Q: The target is a GNAT family N-acetyltransferase from Burkholderiaceae.

Target sequence: MNDSLVNRVALVPFEESATETQELFAQYEAALRDHIDSAFGWDDEFQRRRFIESYTRSDIRLVRVGANTAGYAVVRMLDDAIHLSLLILKPSFQRQGIGKDVLTSLMSEAARTGKAITLSCLRSNSEAVAFYESMKFQVTSTEEHFVNYRFPKPTK

Starting minibinder sequence: LKLKKADEDLLGFGKILSKLKKGAKAMTFEEFKKLVKKFDKQVKIVREYGLPFVETLIKKGRKSIKKVLKEFKEL

Co-folded model of the target and the binder:
């Protein structure tokens, strides 16, 4: 038992690098290609350009577990919400509770700033859907291929 | 402002471009006409996101439309 919060995870700012950007996209592809391909089709040039232009480098946080980089999150700080655009973990760091630790860290930040957390995920990604539901995210709307979620602001 | 919906709209636009790239052998002329209408409608939506690569893709999409139209004329 641990009476203090055990935080194995640190979210650190991404330092811009062409090599690191290529690695982030490779992780994105490994995690989401099959789901995106099934729903929309996967064209490498389109998806690479969309990734680079949709996800602002200043919004990228690396997920650190000790000396290791386990993955990354794309987090946009909005007036009323922290919007989680991506949460990507390398295969060797999956299914170990690290995703939960990341969300717990964001929930603490959201509570300190009086914000909700919002996100969207592909409806076909059943593992992600189950994960966000287990973390008590509430469905706010459903699109053709995406489900939108919200973790509410603190009531205090 | 509208970033929450951007993934659906952009990925949907990419699907339209992919269908156009397949050419006249992959669709009927009626399907092509519907796809062109859908392209024009989606261009209006995706431009609002202000992403530079979208303008490049619009140009490529228009080139593909011209190419597919020529292919139907040769059938």
């Amino acid at each position: 038992m641990n009476d203090s919060l055990v935080n194995r995870v640190a979210l650190v700012p991404f330092e811009e690098s062409a090599t690191e950007t290529q690695e982030l996209f490779a992780q994105y592809e490994a995690a989401l290609r099959d789901h995106i391909d099934s729903a929309f089709g996967w064209d490498d040039e389109f998806q690479r350009r969309r990734f680079i232009e949709s996800y602002t480098r200043s919004d990228i946080r690396l997920v650190r577990v000790g000396a290791n980089t386990a993955g990354y999150a794309v987090v946009r700080m909005l007036d009323d919400a922290i919007h989680l655009s991506l949460l990507i973990l390398k295969p060797s760091f999956q299914r170990q509770g690290i995703g939960k630790d990341v969300l717990t860290s964001l929930m603490s930040e959201a509570a300190r700033t009086g914000k909700a957390i919002t996100l969207s995920c592909l409806r076909s990604n059943s593992e992600a859907v189950a994960f966000y539901e287990s973390m008590k995210f509430q469905v706010t709307s459903t699109e053709e291929h995406f489900v939108n979620y919200r973790f509410p602001k603190p009531t205090k | 402002l509208k970033l929450k919906k951007a993934d659906e709209d952009l990925l949907g636009f990419g699907k339209i471009l992919s269908k156009l790239k397949k050419g006249a052998k992959a669709m009927t002329f009626e399907e092509f006409k519907k796809l062109v209408k859908k392209f024009d409608k989606q261009v209006k939506i995706v431009r609002e996101y202000g992403l530079p690569f979208v303008e490049t893709l619009i140009k490529k999409g228009r080139k593909s439309i011209k190419k597919v139209l020529k292919e139907f004329k040769e059938l």

All structures and binding effects discussed here are inferred by computation, not measured.

Does the binder bind the target better with D7L and F53H?

A: No, it is predicted to bind far worse. In the starting design, D7 forms a salt bridge with the target's R50, while F53 nestles among target residues F46, R49, R50 and E53. Leucine removes the charge, and histidine makes the ring smaller and more polar. Either could matter, but the variant cannot be placed reliably on the target. The starting design remains the baseline.

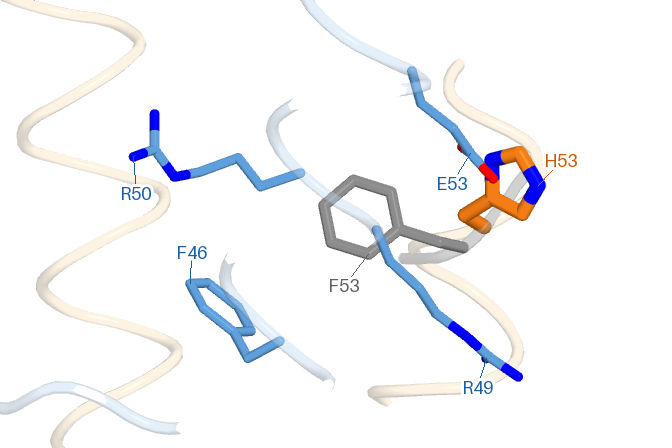
F53H near target F46, R49, R50 and E53, with the variant overlaid on the earlier pose, the old side chain gray, the new one orange and target residues blue. Dashes in these pictures mark polar contacts in a single prediction; the text counts only contacts that most of the models share.

Q: Is the pair L3H and P52I deleterious to binding?

A: Yes, it is predicted to be deleterious. L3, in the binder's first helix, rests against target R76, which histidine only grazes. P52, in the third helix, lies against target E53, and isoleucine replaces that contact with a backbone hydrogen bond. Looser packing at either site may explain the loss. Neither mutation is kept.

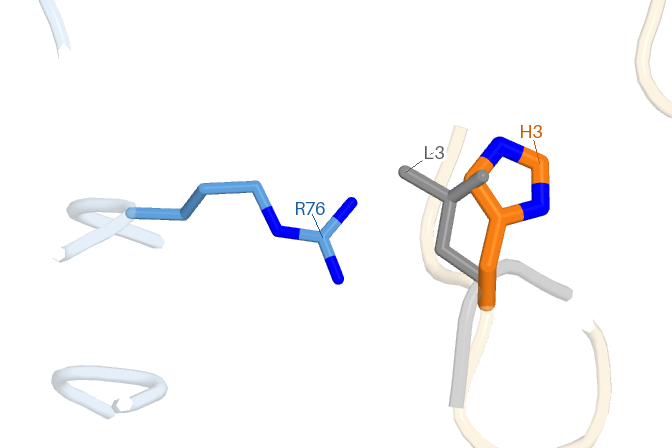
L3H beside target R76.

Q: Explain what K4E, G12I and L57F do to binding.

A: Together they greatly enhance predicted binding and become the baseline. K4 hardly reaches the target, whereas E4 hydrogen-bonds to its strand residues H83 and S85. The larger F57 keeps leucine's contact with target F46 and extends to E45. I12, like the glycine before it, only brushes target F40.

The pose also shifts: binder F13 meets target F46 and binder D7 bonds to target S54, while binder K15, P52 and F53 each give up a contact. No single mutation can take the credit.

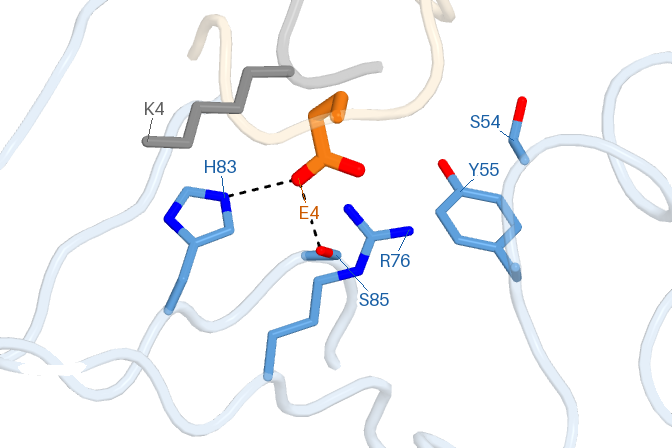
K4E near target H83, S85 and R76, with the old binder overlaid on the new pose.

Q: Consider G14V. Does it raise, lower or preserve binding?

A: It lowers predicted binding sharply. G14, in the first helix, sits just within reach of target F40 and F46. Valine makes fuller contact with F46, but binder K15 loses a backbone hydrogen bond to target F40, and binder K21 loses its salt bridge to target D43. The branched side chain may leave too little room for the helix to settle. Glycine stays.

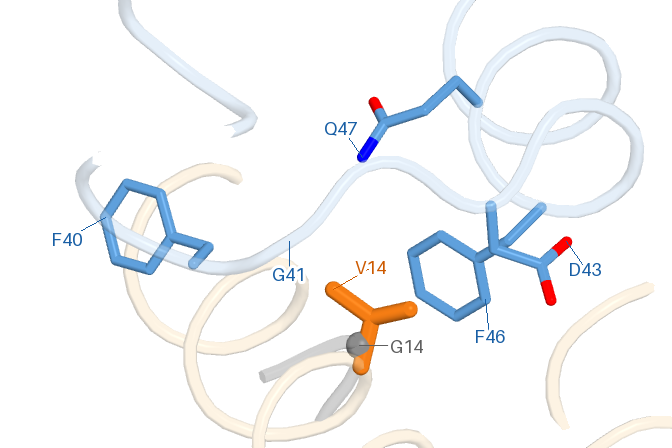
G14V near target F40, D43 and F46.

Q: Does the binder bind better with S18N?

A: Yes, predicted binding is better. Serine, further along the first helix, only skims target F40 and G41. Asparagine's longer amide hydrogen-bonds to the backbone of both and lies against G41, a plausible fit where the target's helix gives way to a loop. Although binder E4 and D7 each lose a hydrogen bond, N18 joins the baseline.

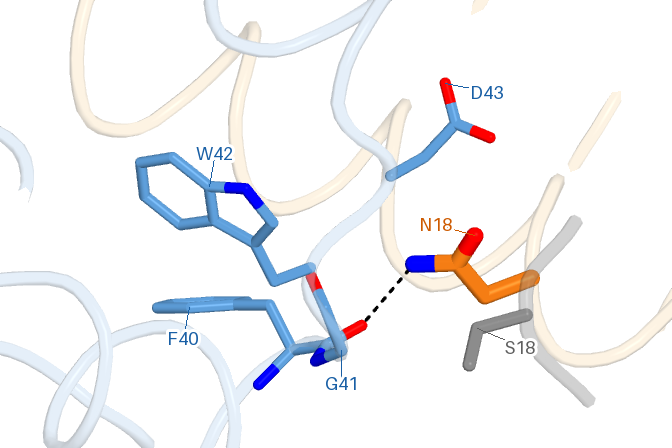
S18N beside target F40, G41, W42 and D43.

Q: Are L11R and F53V deleterious together?

A: Yes, severely so in the predictions. L11 lies among target F40, R50 and F146, so arginine would bring a positive charge into a largely hydrophobic site beside another arginine. Valine is probably too short to cover the surface that binder F53 does. No dependable pose emerges to test either explanation, and the baseline stands.

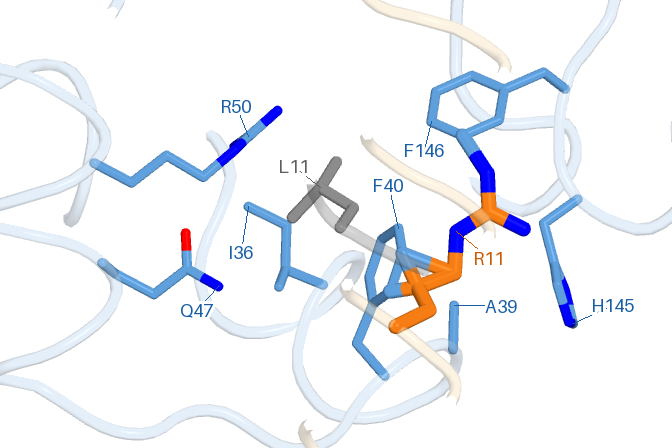
L11R among target F40, R50 and F146.

Q: Explain what T56E does to binding.

A: It leaves predicted binding about unchanged. The binder's T56, in the third helix, has no lasting target contact, and glutamate adds a salt bridge to target R49. Such a pair may gain little over the charges' interactions with water. Threonine is retained.

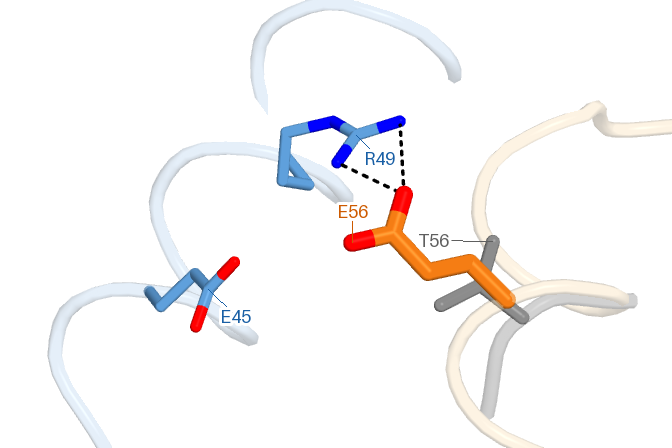
T56E near target E45 and R49.

Q: Consider E4K. Does it raise, lower or preserve binding?

A: It is predicted to preserve it. In this baseline E4 leans on target H83, and lysine does the same. The charge here seems to matter little, which suggests that the earlier three-mutation gain need not depend on K4E. E4 stays.

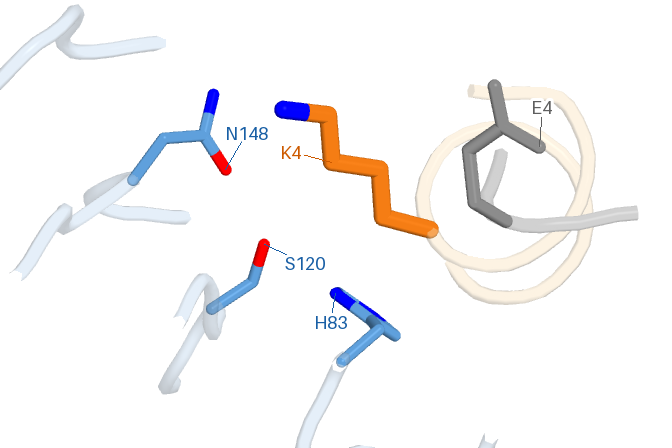
E4K near target H83, S120 and N148, with the old binder overlaid on the new pose.

Q: Does the binder bind better with E8H and F53Y?

A: No, predicted binding is about the same. E8 hydrogen-bonds to target S120 but sits near the similarly charged E143. Histidine bonds to both. Tyrosine keeps the neighbors of F53 without its backbone hydrogen bond to target E53, and binder D7 loses its hold on target Y55. Gains and losses may cancel, and neither mutation is kept.

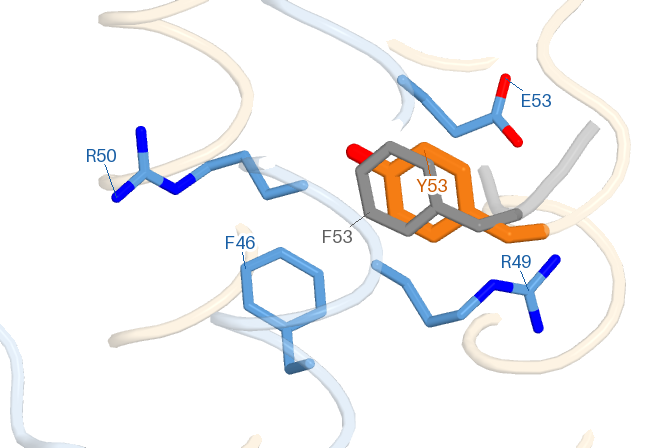
F53Y against target F46, R49, R50 and E53.

Q: Is the pair E8K and L51Q deleterious?

A: No, it is computed to be neutral. K8 turns the repulsion with target E143 into a salt bridge and hydrogen-bonds to target S120 and N148. In the binder's loop, L51 touches target E53 and S54, while glutamine keeps only E53. Nearby, binder P52 loses its contact with that glutamate and F53 its backbone bond to it, possibly offsetting the new bridge. The baseline is unchanged.

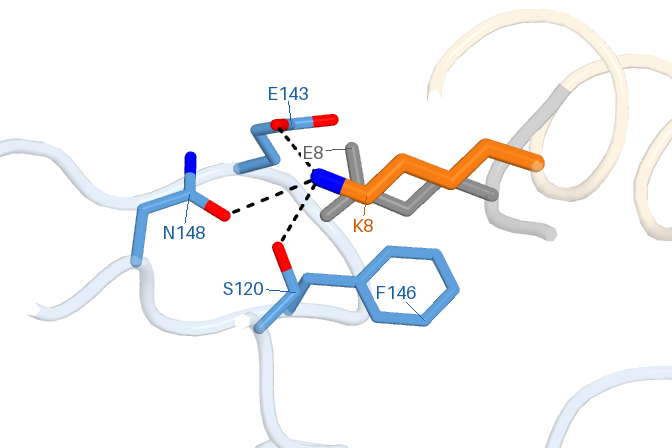
E8K among target S120, E143, F146 and N148.

Q: Explain what A6L and E8K do to binding.

A: They enhance predicted binding, and both enter the baseline. K8 again pairs with target E143 and bonds to N148, this time with binder L51 intact. A6 has no steady partner, and leucine only lightly meets target S54 and R76. Around it, binder L3 reaches target L78, E4 bonds to target T118, and D7 forms a salt bridge with target R76. This end of the helix may sit better, but the step isolates neither mutation.

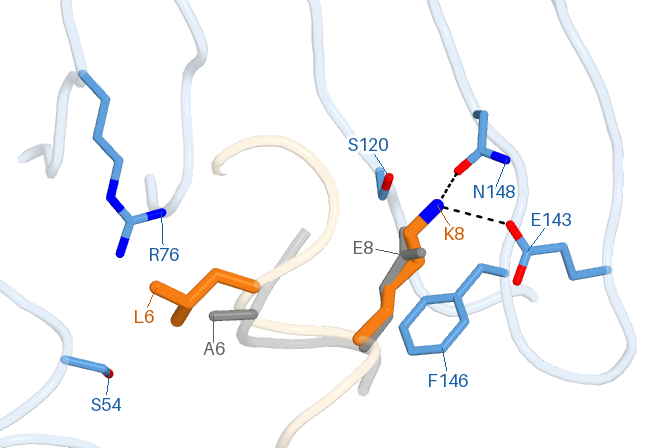
A6L and E8K near target S54, R76, E143 and N148.

Q: Consider F53Q with F57K. Do they raise, lower or preserve binding?

A: They lower predicted binding drastically. Both phenylalanines project from the third helix onto target F46 and its neighbors. A polar and a charged replacement probably dismantle this aromatic cluster, even though lysine could in principle pair with target E45. The variant has no trustworthy pose, and both rings stay.

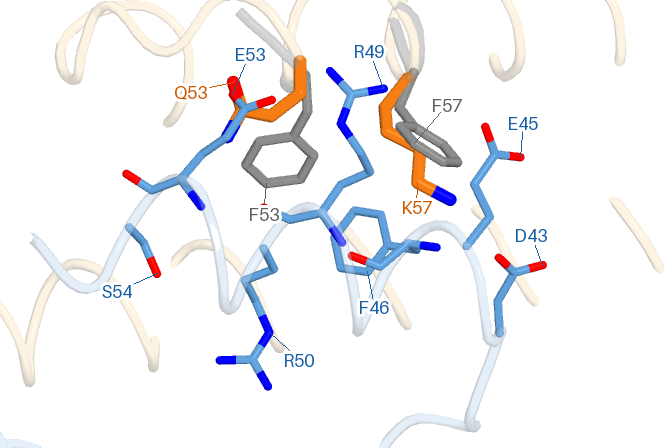
F53Q and F57K near target E45, F46, R49, R50 and E53, with the variant overlaid on the earlier pose.

Q: Does the binder bind better with K8W, L17F and F53Y?

A: No, it is predicted to bind worse. Tryptophan lies across target E143, F146 and N148 but lacks lysine's salt bridge and hydrogen bond. L17 contacts target F46, whereas F17 meets the charged D43, a less natural partner for a hydrophobic ring. Tyrosine loses contact with target R50 and the backbone bond to E53. Any of these could contribute, and none is carried forward.

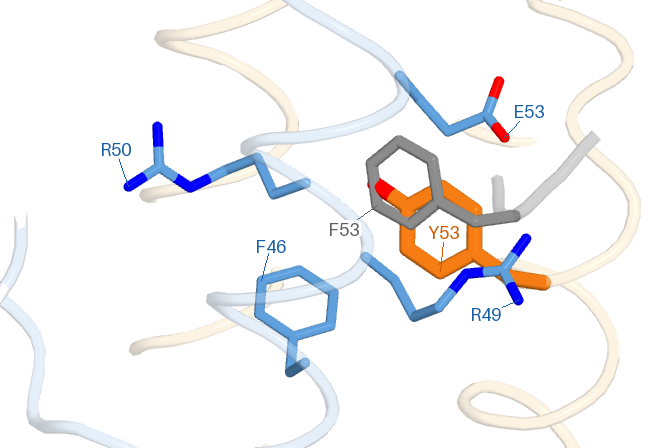
F53Y beside target F46, R49, R50 and E53.

Q: Is K8N deleterious to binding?

A: No, it is predicted to be neutral. Asparagine gives up the bridge to target E143 but bonds to S120 and N148 and stays against F146. Meanwhile, binder K5 pairs with E143, perhaps compensating. Position 8 apparently needs no positive charge of its own, though K8 remains in the baseline.

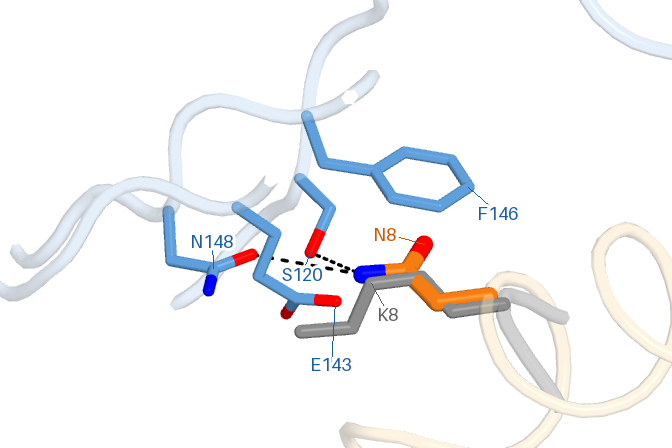
K8N among target S120, E143, F146 and N148.

Q: Explain what F53M does to binding.

A: It leaves modelled binding essentially unchanged. Methionine covers the same target residues, F46, R49, R50 and E53, and the backbone hydrogen bond survives. A long hydrophobic side chain thus seems able to stand in for the ring. F53 is retained.

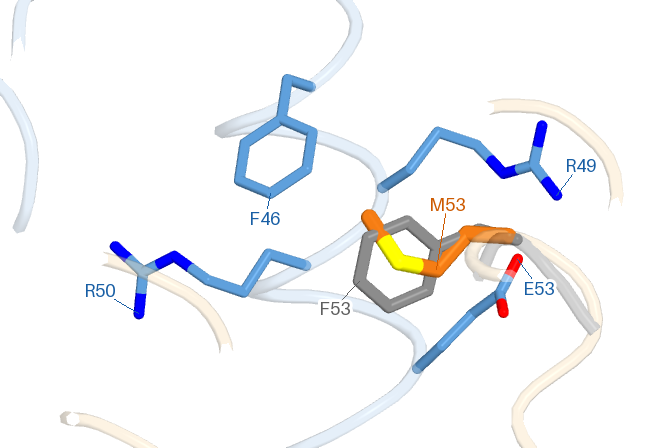
F53M against target F46, R49, R50 and E53.

Q: Consider N18E with K60R. Do they raise, lower or preserve binding?

A: They preserve predicted binding. In the third helix, arginine maintains lysine's salt bridge to target E45. E18 loses asparagine's bonds to the backbone of target F40 and G41 and approaches the negatively charged D43. That looks costly, and the contacts do not clearly explain the tolerance, although binder E4 finds new polar partners. Neither mutation is kept.

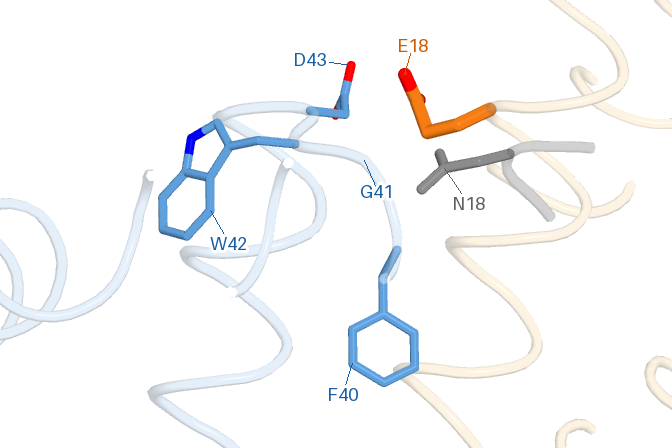
N18E beside target F40, G41, W42 and D43.

Q: Does the binder bind better with L3K?

A: No, it is expected to bind about as well. Leucine's contact with target L78 gives way to lysine's contacts with target S54 and R76 and a hydrogen bond to the backbone of E53. This looks like an even trade, and L3 stays.

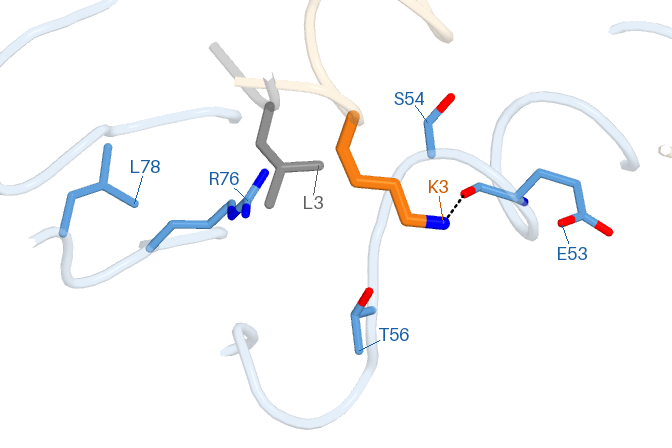
L3K near target E53, S54, R76 and L78.

Q: Which design comes out best overall?

A: The one carrying K4E, A6L, E8K, G12I, S18N and L57F. It is predicted to bind far better than the start, with a confidently modelled interface.

Its sequence is: LKLEKLDKDLLIFGKILNKLKKGAKAMTFEEFKKLVKKFDKQVKIVREYGLPFVETFIKKGRKSIKKVLKEFKEL

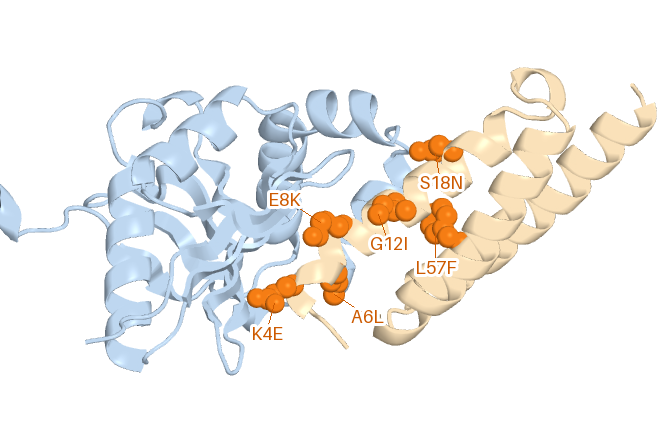
The final complex, with the target pale blue, the binder pale orange and side chains that differ from the start as orange spheres.

Q: What does this target want from a binder?

A: The predictions favor hydrophobic cover for the target's F40, F46 and F146. Binder L11 lies between F40 and F146, while binder F13, L17, F53 and F57 gather around F46. Position 53 suits a large, mostly nonpolar side chain, with methionine matching phenylalanine.

Around that core, they favor asparagine at 18 over serine to reach the target's backbone, and lysine or asparagine at 8 to bond with the polar patch around target N148. D7 is a sensible partner for the target's arginines, though it is never changed alone. Positions 3, 4 and 56 tolerate the charged replacements tried.

They argue against bulk such as valine at 14. From combined mutations, and so less certainly, they also disfavor arginine at 11, small or strongly polar residues at 53, and lysine at 57. Extra contacts alone do not ensure better predicted binding, so each needs weighing against what the rest of the interface gives up.